# Shaping a minibinder for DNA polymerase III subunit tau

The target is DNA polymerase III subunit tau from Pseudomonadota, part of the bacterial DNA replication machinery. The site spans several helices and neighboring loops, mixing hydrophobic and charged side chains.

The target sequence, possibly a single domain: MAKAPILEATPEFDEIDGLPLPREQTRLYGHEIAETELLDAYRSQRFHHAWILGGPKGIGKATLAFRFARFILEHPDRFSTHAMAANSLYVPPESHNAQMVAAGSHADILHLRRPWDLKTKRFKRDLPVDEVRKTTGFFGATAAGGNWRICIVDSADDMNQSAANALLKILEEPPKQSLFILLSHNPGRLLPTVRSRCRKLTMRKLDEPIIEQALTESHVGPPRNLQALHTLADGSLRQAALAINGGALEIAQEFTRLVETAANVDMIRVHSFADKVAGRGAEDAWNTFLELARTFLSNQLRKDASTRPDALVRWADLWEKVGRAAATADALNLDRKQVVLSFLIDLRKAHAS

The starting binder, 83 residues long: MSDDFDDDFVITLSPDEFPDLAEAADSVNKLLGDDYPFAFTRNPDGSLTLLYREDFRDAGIDVPEDDFIAALVLLLKTWAAAR

Computed backbone of the complex, before any changes:
Amino acid sequence: MAKAPILEATPEFDEIDGLPLPREQTRLYGHEIAETELLDAYRSQRFHHAWILGGPKGIGKATLAFRFARFILEHPDRFSTHAMAANSLYVPPESHNAQMVAAGSHADILHLRRPWDLKTKRFKRDLPVDEVRKTTGFFGATAAGGNWRICIVDSADDMNQSAANALLKILEEPPKQSLFILLSHNPGRLLPTVRSRCRKLTMRKLDEPIIEQALTESHVGPPRNLQALHTLADGSLRQAALAINGGALEIAQEFTRLVETAANVDMIRVHSFADKVAGRGAEDAWNTFLELARTFLSNQLRKDASTRPDALVRWADLWEKVGRAAATADALNLDRKQVVLSFLIDLRKAHAS
Amino acid sequence: MSDDFDDDFVITLSPDEFPDLAEAADSVNKLLGDDYPFAFTRNPDGSLTLLYREDFRDAGIDVPEDDFIAALVLLLKTWAAAR
Repeated sequence: MAKAPILEATPEFDEIDGLPLPREQTRLYGHEIAETELLDAYRSQRFHHAWILGGPKGIGKATLAFRFARFILEHPDRFSTHAMAANSLYVPPESHNAQMVAAGSHADILHLRRPWDLKTKRFKRDLPVDEVRKTTGFFGATAAGGNWRICIVDSADDMNQSAANALLKILEEPPKQSLFILLSHNPGRLLPTVRSRCRKLTMRKLDEPIIEQALTESHVGPPRNLQALHTLADGSLRQAALAINGGALEIAQEFTRLVETAANVDMIRVHSFADKVAGRGAEDAWNTFLELARTFLSNQLRKDASTRPDALVRWADLWEKVGRAAATADALNLDRKQVVLSFLIDLRKAHAS
Repeated sequence: MSDDFDDDFVITLSPDEFPDLAEAADSVNKLLGDDYPFAFTRNPDGSLTLLYREDFRDAGIDVPEDDFIAALVLLLKTWAAAR
């Protein structure tokens, strides 16, 4: 028999080991105010066809969007007894609509994401106009169930200008029973013309107890090293899960120790830490260091605003150094270890001011 | 309207610690321009406050913390270079 070609599966952009995909998740952790606002809007006299869900990355915006979509598909009459009596957007996972949404195969949901490029084996940088043009065919056809059609733009921040302009046409004259849910971690930078056609709902960082509950109920693992965990997570369940799955908690603990002892720092520990985070193939550890350093410096700049000018200028210089290191494309760049050493040594100097 | 949003994006610098800060602030406001979500404002006591611009705040536009810190860093570097 001739060899069959090997087919490569498209990866899931947002997959994290131990967490369900947003379309699979039936539990909403936090965001009760946002959920209630969407439910009340749906059963109100004036339900708007386009919404921006704004807030930091990894806090559950996509989860809420799919939760809302499931509810609408299950209860398509906004004024039905079921819709009017509902206390949440929950739909049991046994429902046919819930099963089709979880499988990613519901005909009345269009989920727009940055496409996977089979040639380069990378996600494209942008959500391009060709993806957004799928809305024309999607909303132009009769809904498969004779019900709502729901487009989730994940995320609107990824649209280039021609993609955003293509979306405007359908946003201005939406078909009946059309809903657009635009996810954004930076809604203020979206085109004003897009913002003006959407109702905005702000979702906030998750409280620490909520993140701990979600991890405990997940397949990721129990919360541990709580101070380091919440420093790395910064209110994001996704970031908390990544911290648990990797060695980032241990890196954060040693970073904190080195920073707290900077006045009398042990150079053996400094070099050992630098070797760990700057080593060949230690890309996750390096990114963890950069995030910890940026967060620390941002906090120092905010905290020390009444502090002596020399200290603040040194914090500002360090913030720029770390920012440049984070921005560097760098197969040829020399010395991540020197960046780490320079940071920790310069930190001692800024502390002395 | 959210007071917690405003609290996250306010920093005030004392004139006692930062001589000639107003000149640096004027330069930075000009460089950042009117489309930037933060600007430096002089207070009656001579202090300088980095604030979320009123038109952006009234529109409820969220902005990243990095833009706030970048504005502060630019001020400090501009002020230091003039010394």

All structures and binding changes here come from computer predictions, not measurements.

## 1. What do F to Y at position 18 and K to H at position 77 do?

The pair is predicted to be tolerated, with no real gain, so the starting design stays. In a binder loop, Y18 rests against target P309 and L312 just as F18 does. On the binder's third helix, H77 trades salt bridges with target D317 and E320 for a hydrogen bond to D317, while touching A316 and E320, which may compensate.

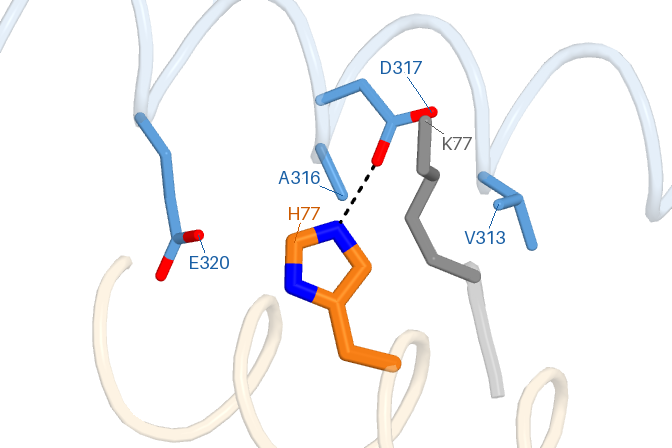
K to H at position 77, with the old side chain gray, the new one orange, and target V313, A316, D317 and E320 blue. Only one of the repeated predictions is pictured each time, with dashes for its possible hydrogen bonds; the text counts only contacts that most of the models share.

## 2. What about D to R at position 3, D to T at position 4 and D to Q at position 62?

Predicted affinity rises, and all three loop substitutions carry forward. Where D3 has no steady partner, binder R3 forms a salt bridge with target D234, hydrogen-bonds to the T231 backbone and touches T295. Binder T4 only grazes target K205, while Q62 gives up a salt bridge to target K200. The arginine plausibly drives the gain, but no variant isolates it.

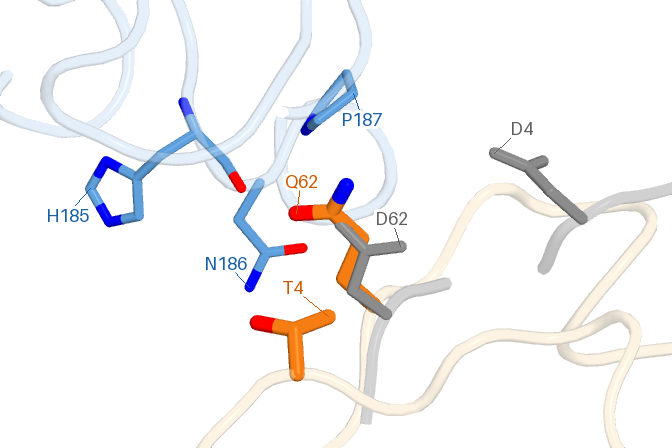
D to Q at position 62 and D to T at position 4, with target H185, N186 and P187 and the old binder overlaid on the new pose.

## 3. How does E to D at position 65 fare?

It is predicted to be severely damaging and is dropped. Binder E65, on the third helix, forms a salt bridge with target R302. Aspartate keeps the charge but is one carbon shorter, so reach may be the problem, although the variant cannot be placed reliably on the target.

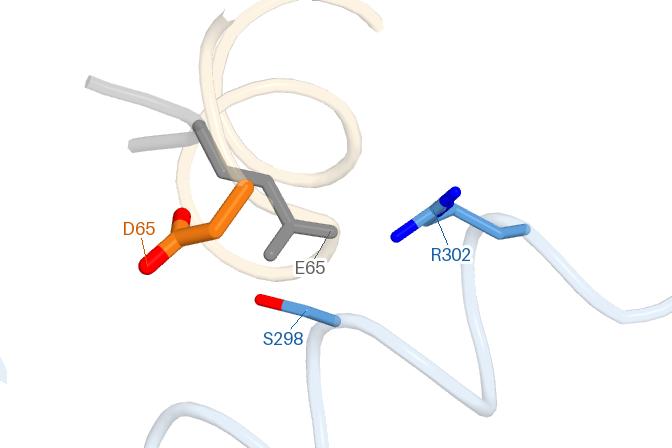
E to D at position 65, overlaid on the earlier pose beside target S298 and R302.

## 4. What happens with I to V at position 61?

Predicted affinity hardly moves, and isoleucine stays. Binder I61 leans from its loop onto target G188, whereas the smaller valine makes no lasting contact. That touch seems to contribute little.

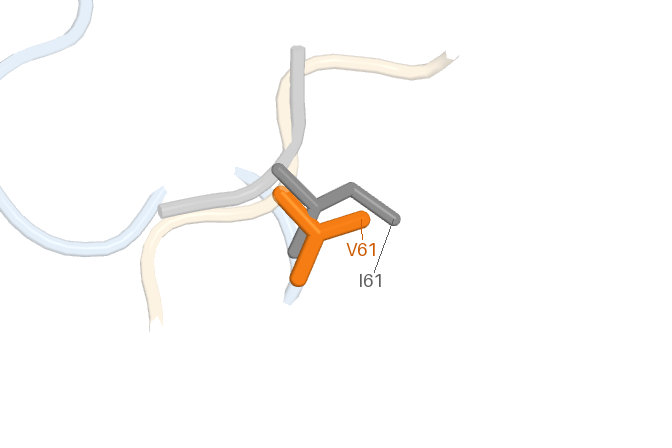
I to V at position 61, with the old binder overlaid on the new pose and no target residue near enough to show.

## 5. What follows from I to Y at position 61 and L to Y at position 72?

This variant is predicted to bind more tightly and becomes the best design so far. Binder Y61 lies against target G188 and R189 and hydrogen-bonds to the G188 backbone. On the third helix, Y72 settles against target L301, which leucine only brushes. Both rings may fill unused space, but their contributions cannot be separated.

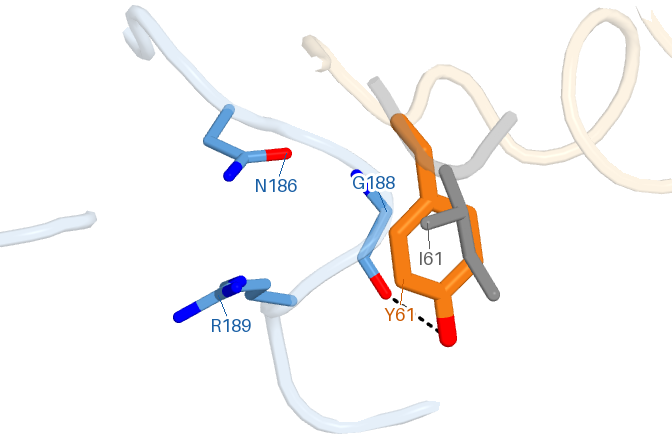
I to Y at position 61, beside target N186, G188 and R189.

## 6. What does G to V at position 60 do?

Predicted affinity falls, so glycine stays. Binder G60 shares a backbone hydrogen bond with target G188. With valine, this loop position bonds to target T202 instead, the pose shifts, and binder R3 loses target T231 and D234. The loop may need glycine's small size or backbone freedom.

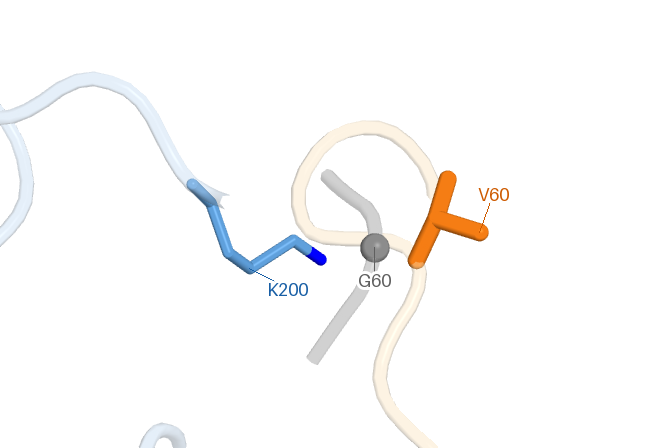
G to V at position 60 near target K200, with the old binder overlaid on the new pose.

## 7. How about F to I at position 18?

The variant is predicted to bind far more weakly and is set aside. Binder F18 covers target P309 and L312, but isoleucine reaches only P309. Since tyrosine keeps both contacts in the tolerated first variant, an aromatic ring probably spans this hydrophobic patch better than a short, branched chain.

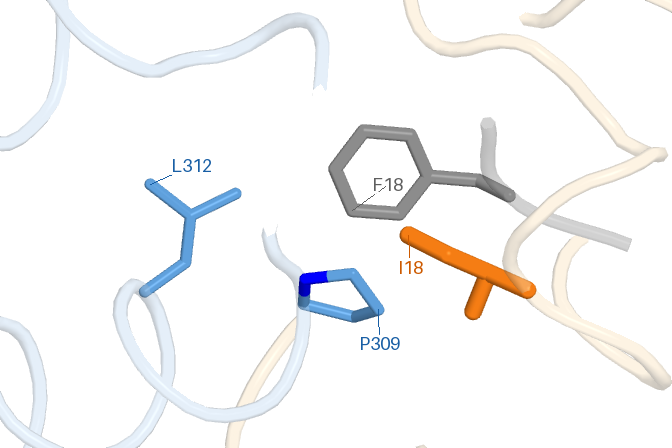
F to I at position 18, beside target P309 and L312.

## 8. What comes of F to L at position 9 and A to E at position 80?

Together they are predicted to be damaging, and neither is kept. In a binder loop, L9 loses the contact that F9 makes with target R302. On the third helix, E80 still touches target V313, as alanine does, but brings a negative charge near target D317. The lost contact, the repulsion or both could be responsible.

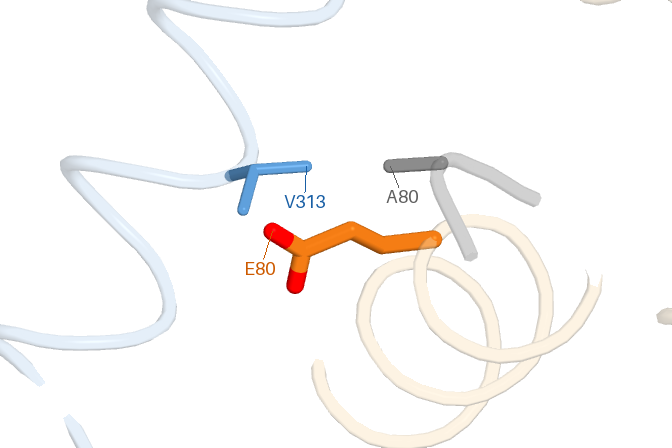
A to E at position 80, beside target V313.

## 9. How do A to I at position 70 and K to V at position 77 fare?

Predicted affinity falls steeply, and both are discarded. In the best design so far, binder A70 sits against target W319, and K77 pairs with target D317 and E320. Isoleucine might crowd the tryptophan, while valine offers the acids neither lysine's charge nor histidine's hydrogen bond. With no dependable pose for the variant, these remain guesses.

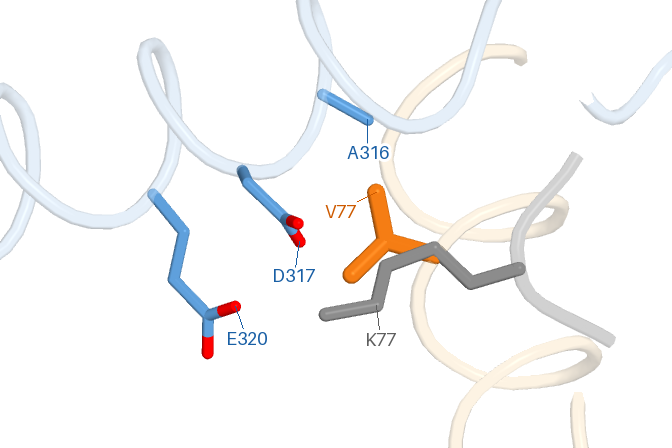
K to V at position 77, beside target A316, D317 and E320.

## 10. What happens with G to S at position 60?

The design is predicted to bind more weakly, so G60 remains. Serine loses the backbone hydrogen bond to target G188, and binder R3 again lets go of target T231 and D234. Small polar and branched hydrophobic replacements both carry a cost, suggesting that this loop position suits having no side chain.

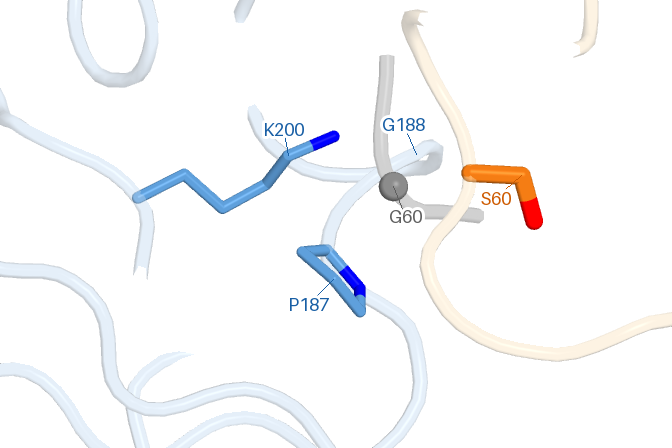
G to S at position 60, beside target P187, G188 and K200.

## 11. What does F to D at position 9 do?

This substitution is predicted to be advantageous and carries forward. Binder F9 lies against target R302, whereas D9 forms a salt bridge with it. Binder Y72 also gains a hydrogen bond to the target's L301 backbone. That bond appears in weaker-ranked variants too, so pairing opposite charges is the likelier explanation.

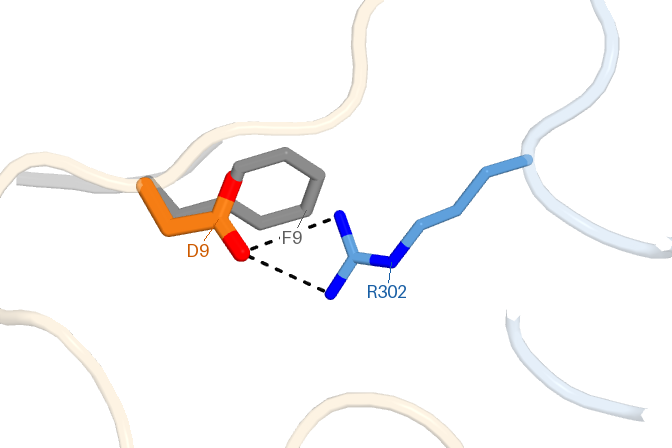
F to D at position 9, beside target R302.

## 12. With D9 in place, how does E to D at position 65 fare?

Once more predicted affinity falls sharply, and glutamate stays. The salt bridge from position 65 to target R302 disappears, and in a shifted pose D65 sits near the like-charged target D234. Binder R3 loses its hold there too. Even with another acid available for R302, glutamate's length appears to matter.

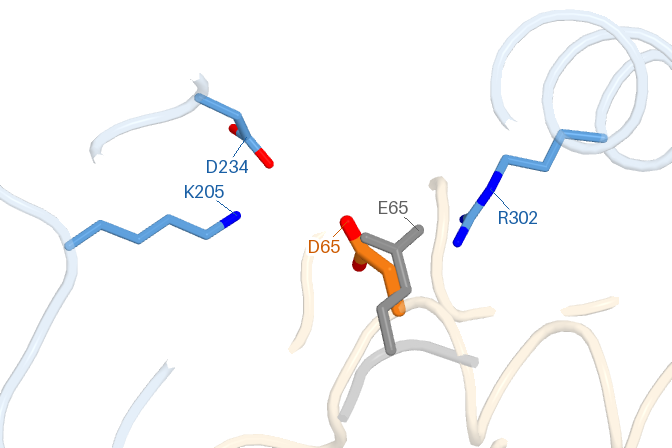
E to D at position 65, with target K205, D234 and R302 and the old binder overlaid on the new pose.

## 13. What about V to F at position 73?

It is predicted to be highly damaging and is not kept. On the third helix, binder V73 fits against target A316 and W319. Phenylalanine also reaches target L297, L301 and W315, but binder T4 and Y72 lose hydrogen bonds. The bulky ring may gain its local contacts by unsettling the wider interface.

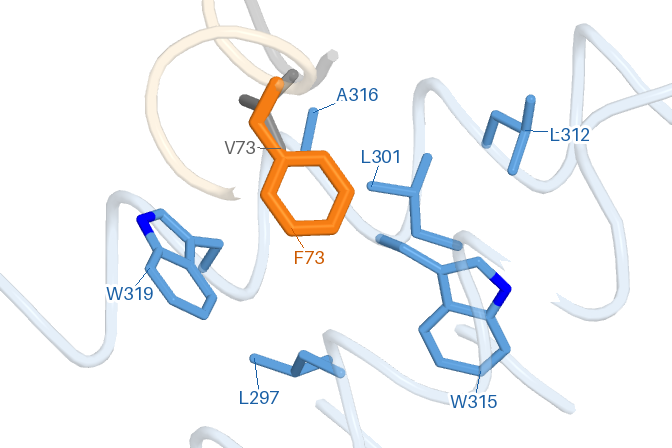
V to F at position 73, among target L297, L301, L312, W315, A316 and W319.

## 14. What follows from T to H at position 4 and F to Q at position 5?

The variant is predicted to bind much more weakly, and both loop substitutions are dropped. Binder T4 makes backbone hydrogen bonds to target K205 and D234, and F5 skims K205, but neither replacement holds a steady contact. The salt bridge from binder D9 to target R302 also goes, as do backbone bonds from binder A59 and G60 to target G188. Either substitution might reshape the binder's N-terminal loop.

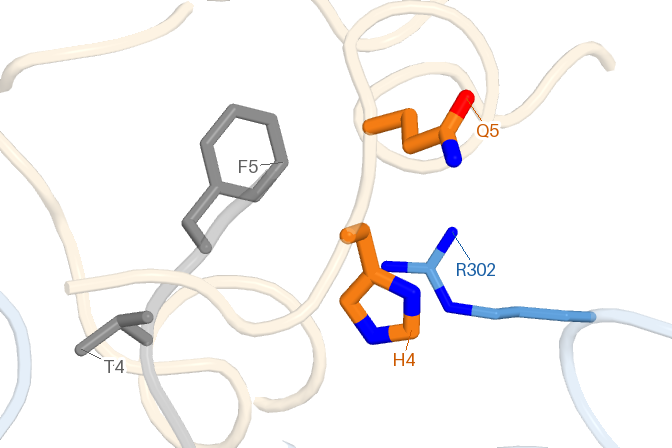
T to H at position 4 and F to Q at position 5, with target R302 and the old binder overlaid on the new pose.

## 15. What does L to F at position 76 do?

Predicted affinity falls a long way, so leucine stays. On the third helix, binder L76 nestles against target L312 and A316, while phenylalanine exchanges A316 for L301. Binder T4 and Y61 lose hydrogen bonds to target D234 and G188, respectively. As at position 73, extra bulk probably disturbs how the helix sits.

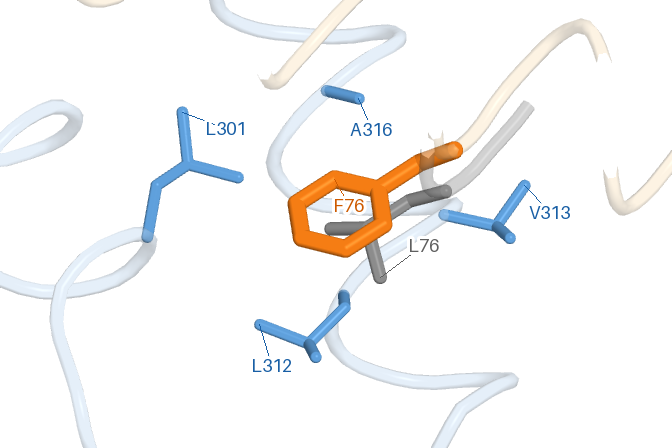
L to F at position 76, beside target L301, L312, V313 and A316.

## What does this target want from a binder?

The best design overall is variant 11: MSRTFDDDDVITLSPDEFPDLAEAADSVNKLLGDDYPFAFTRNPDGSLTLLYREDFRDAGYQVPEDDFIAAYVLLLKTWAAAR

It carries R3, T4, D9, Y61, Q62 and Y72, and is predicted to bind far more tightly than the start, with a confidently modelled interface.

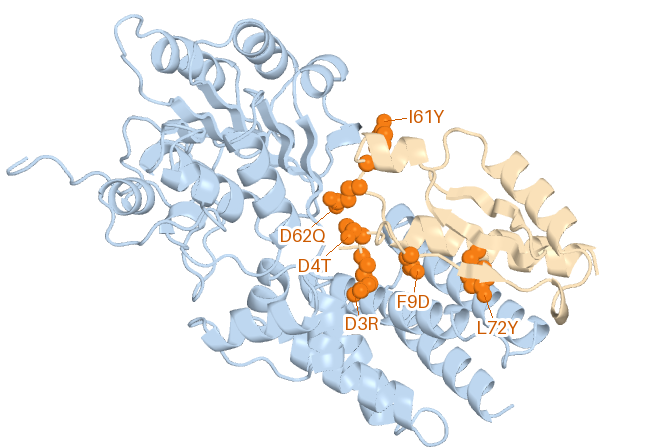
The final complex, with the target pale blue, the binder pale orange and the changed side chains as orange spheres.

The predictions favor a binder helix with a closely fitted hydrophobic face. Binder I69, A70 and V73 meet target W319, Y72 meets L301, L76 meets L312 and A316, and W79 and A80 meet V313. Alongside, an aromatic ring at binder position 18 covers target P309 and L312.

Around that core, they favor complementary charges: binder D9 and E65 for target R302, R3 for D234, D66 for R294, and K77 for D317 and E320, though histidine appears tolerated at 77. In the binder's loops, T4 supplies backbone bonds to target K205 and D234, while G60 and Y61 hold target G188.

The predictions argue against phenylalanine at binder positions 73 and 76, a shorter acid at 65, isoleucine at 18 and replacing glycine at 60. Paired substitutions also cast doubt, less directly, on an acid at 80, extra bulk at 70, valine at 77, and replacing T4 and F5.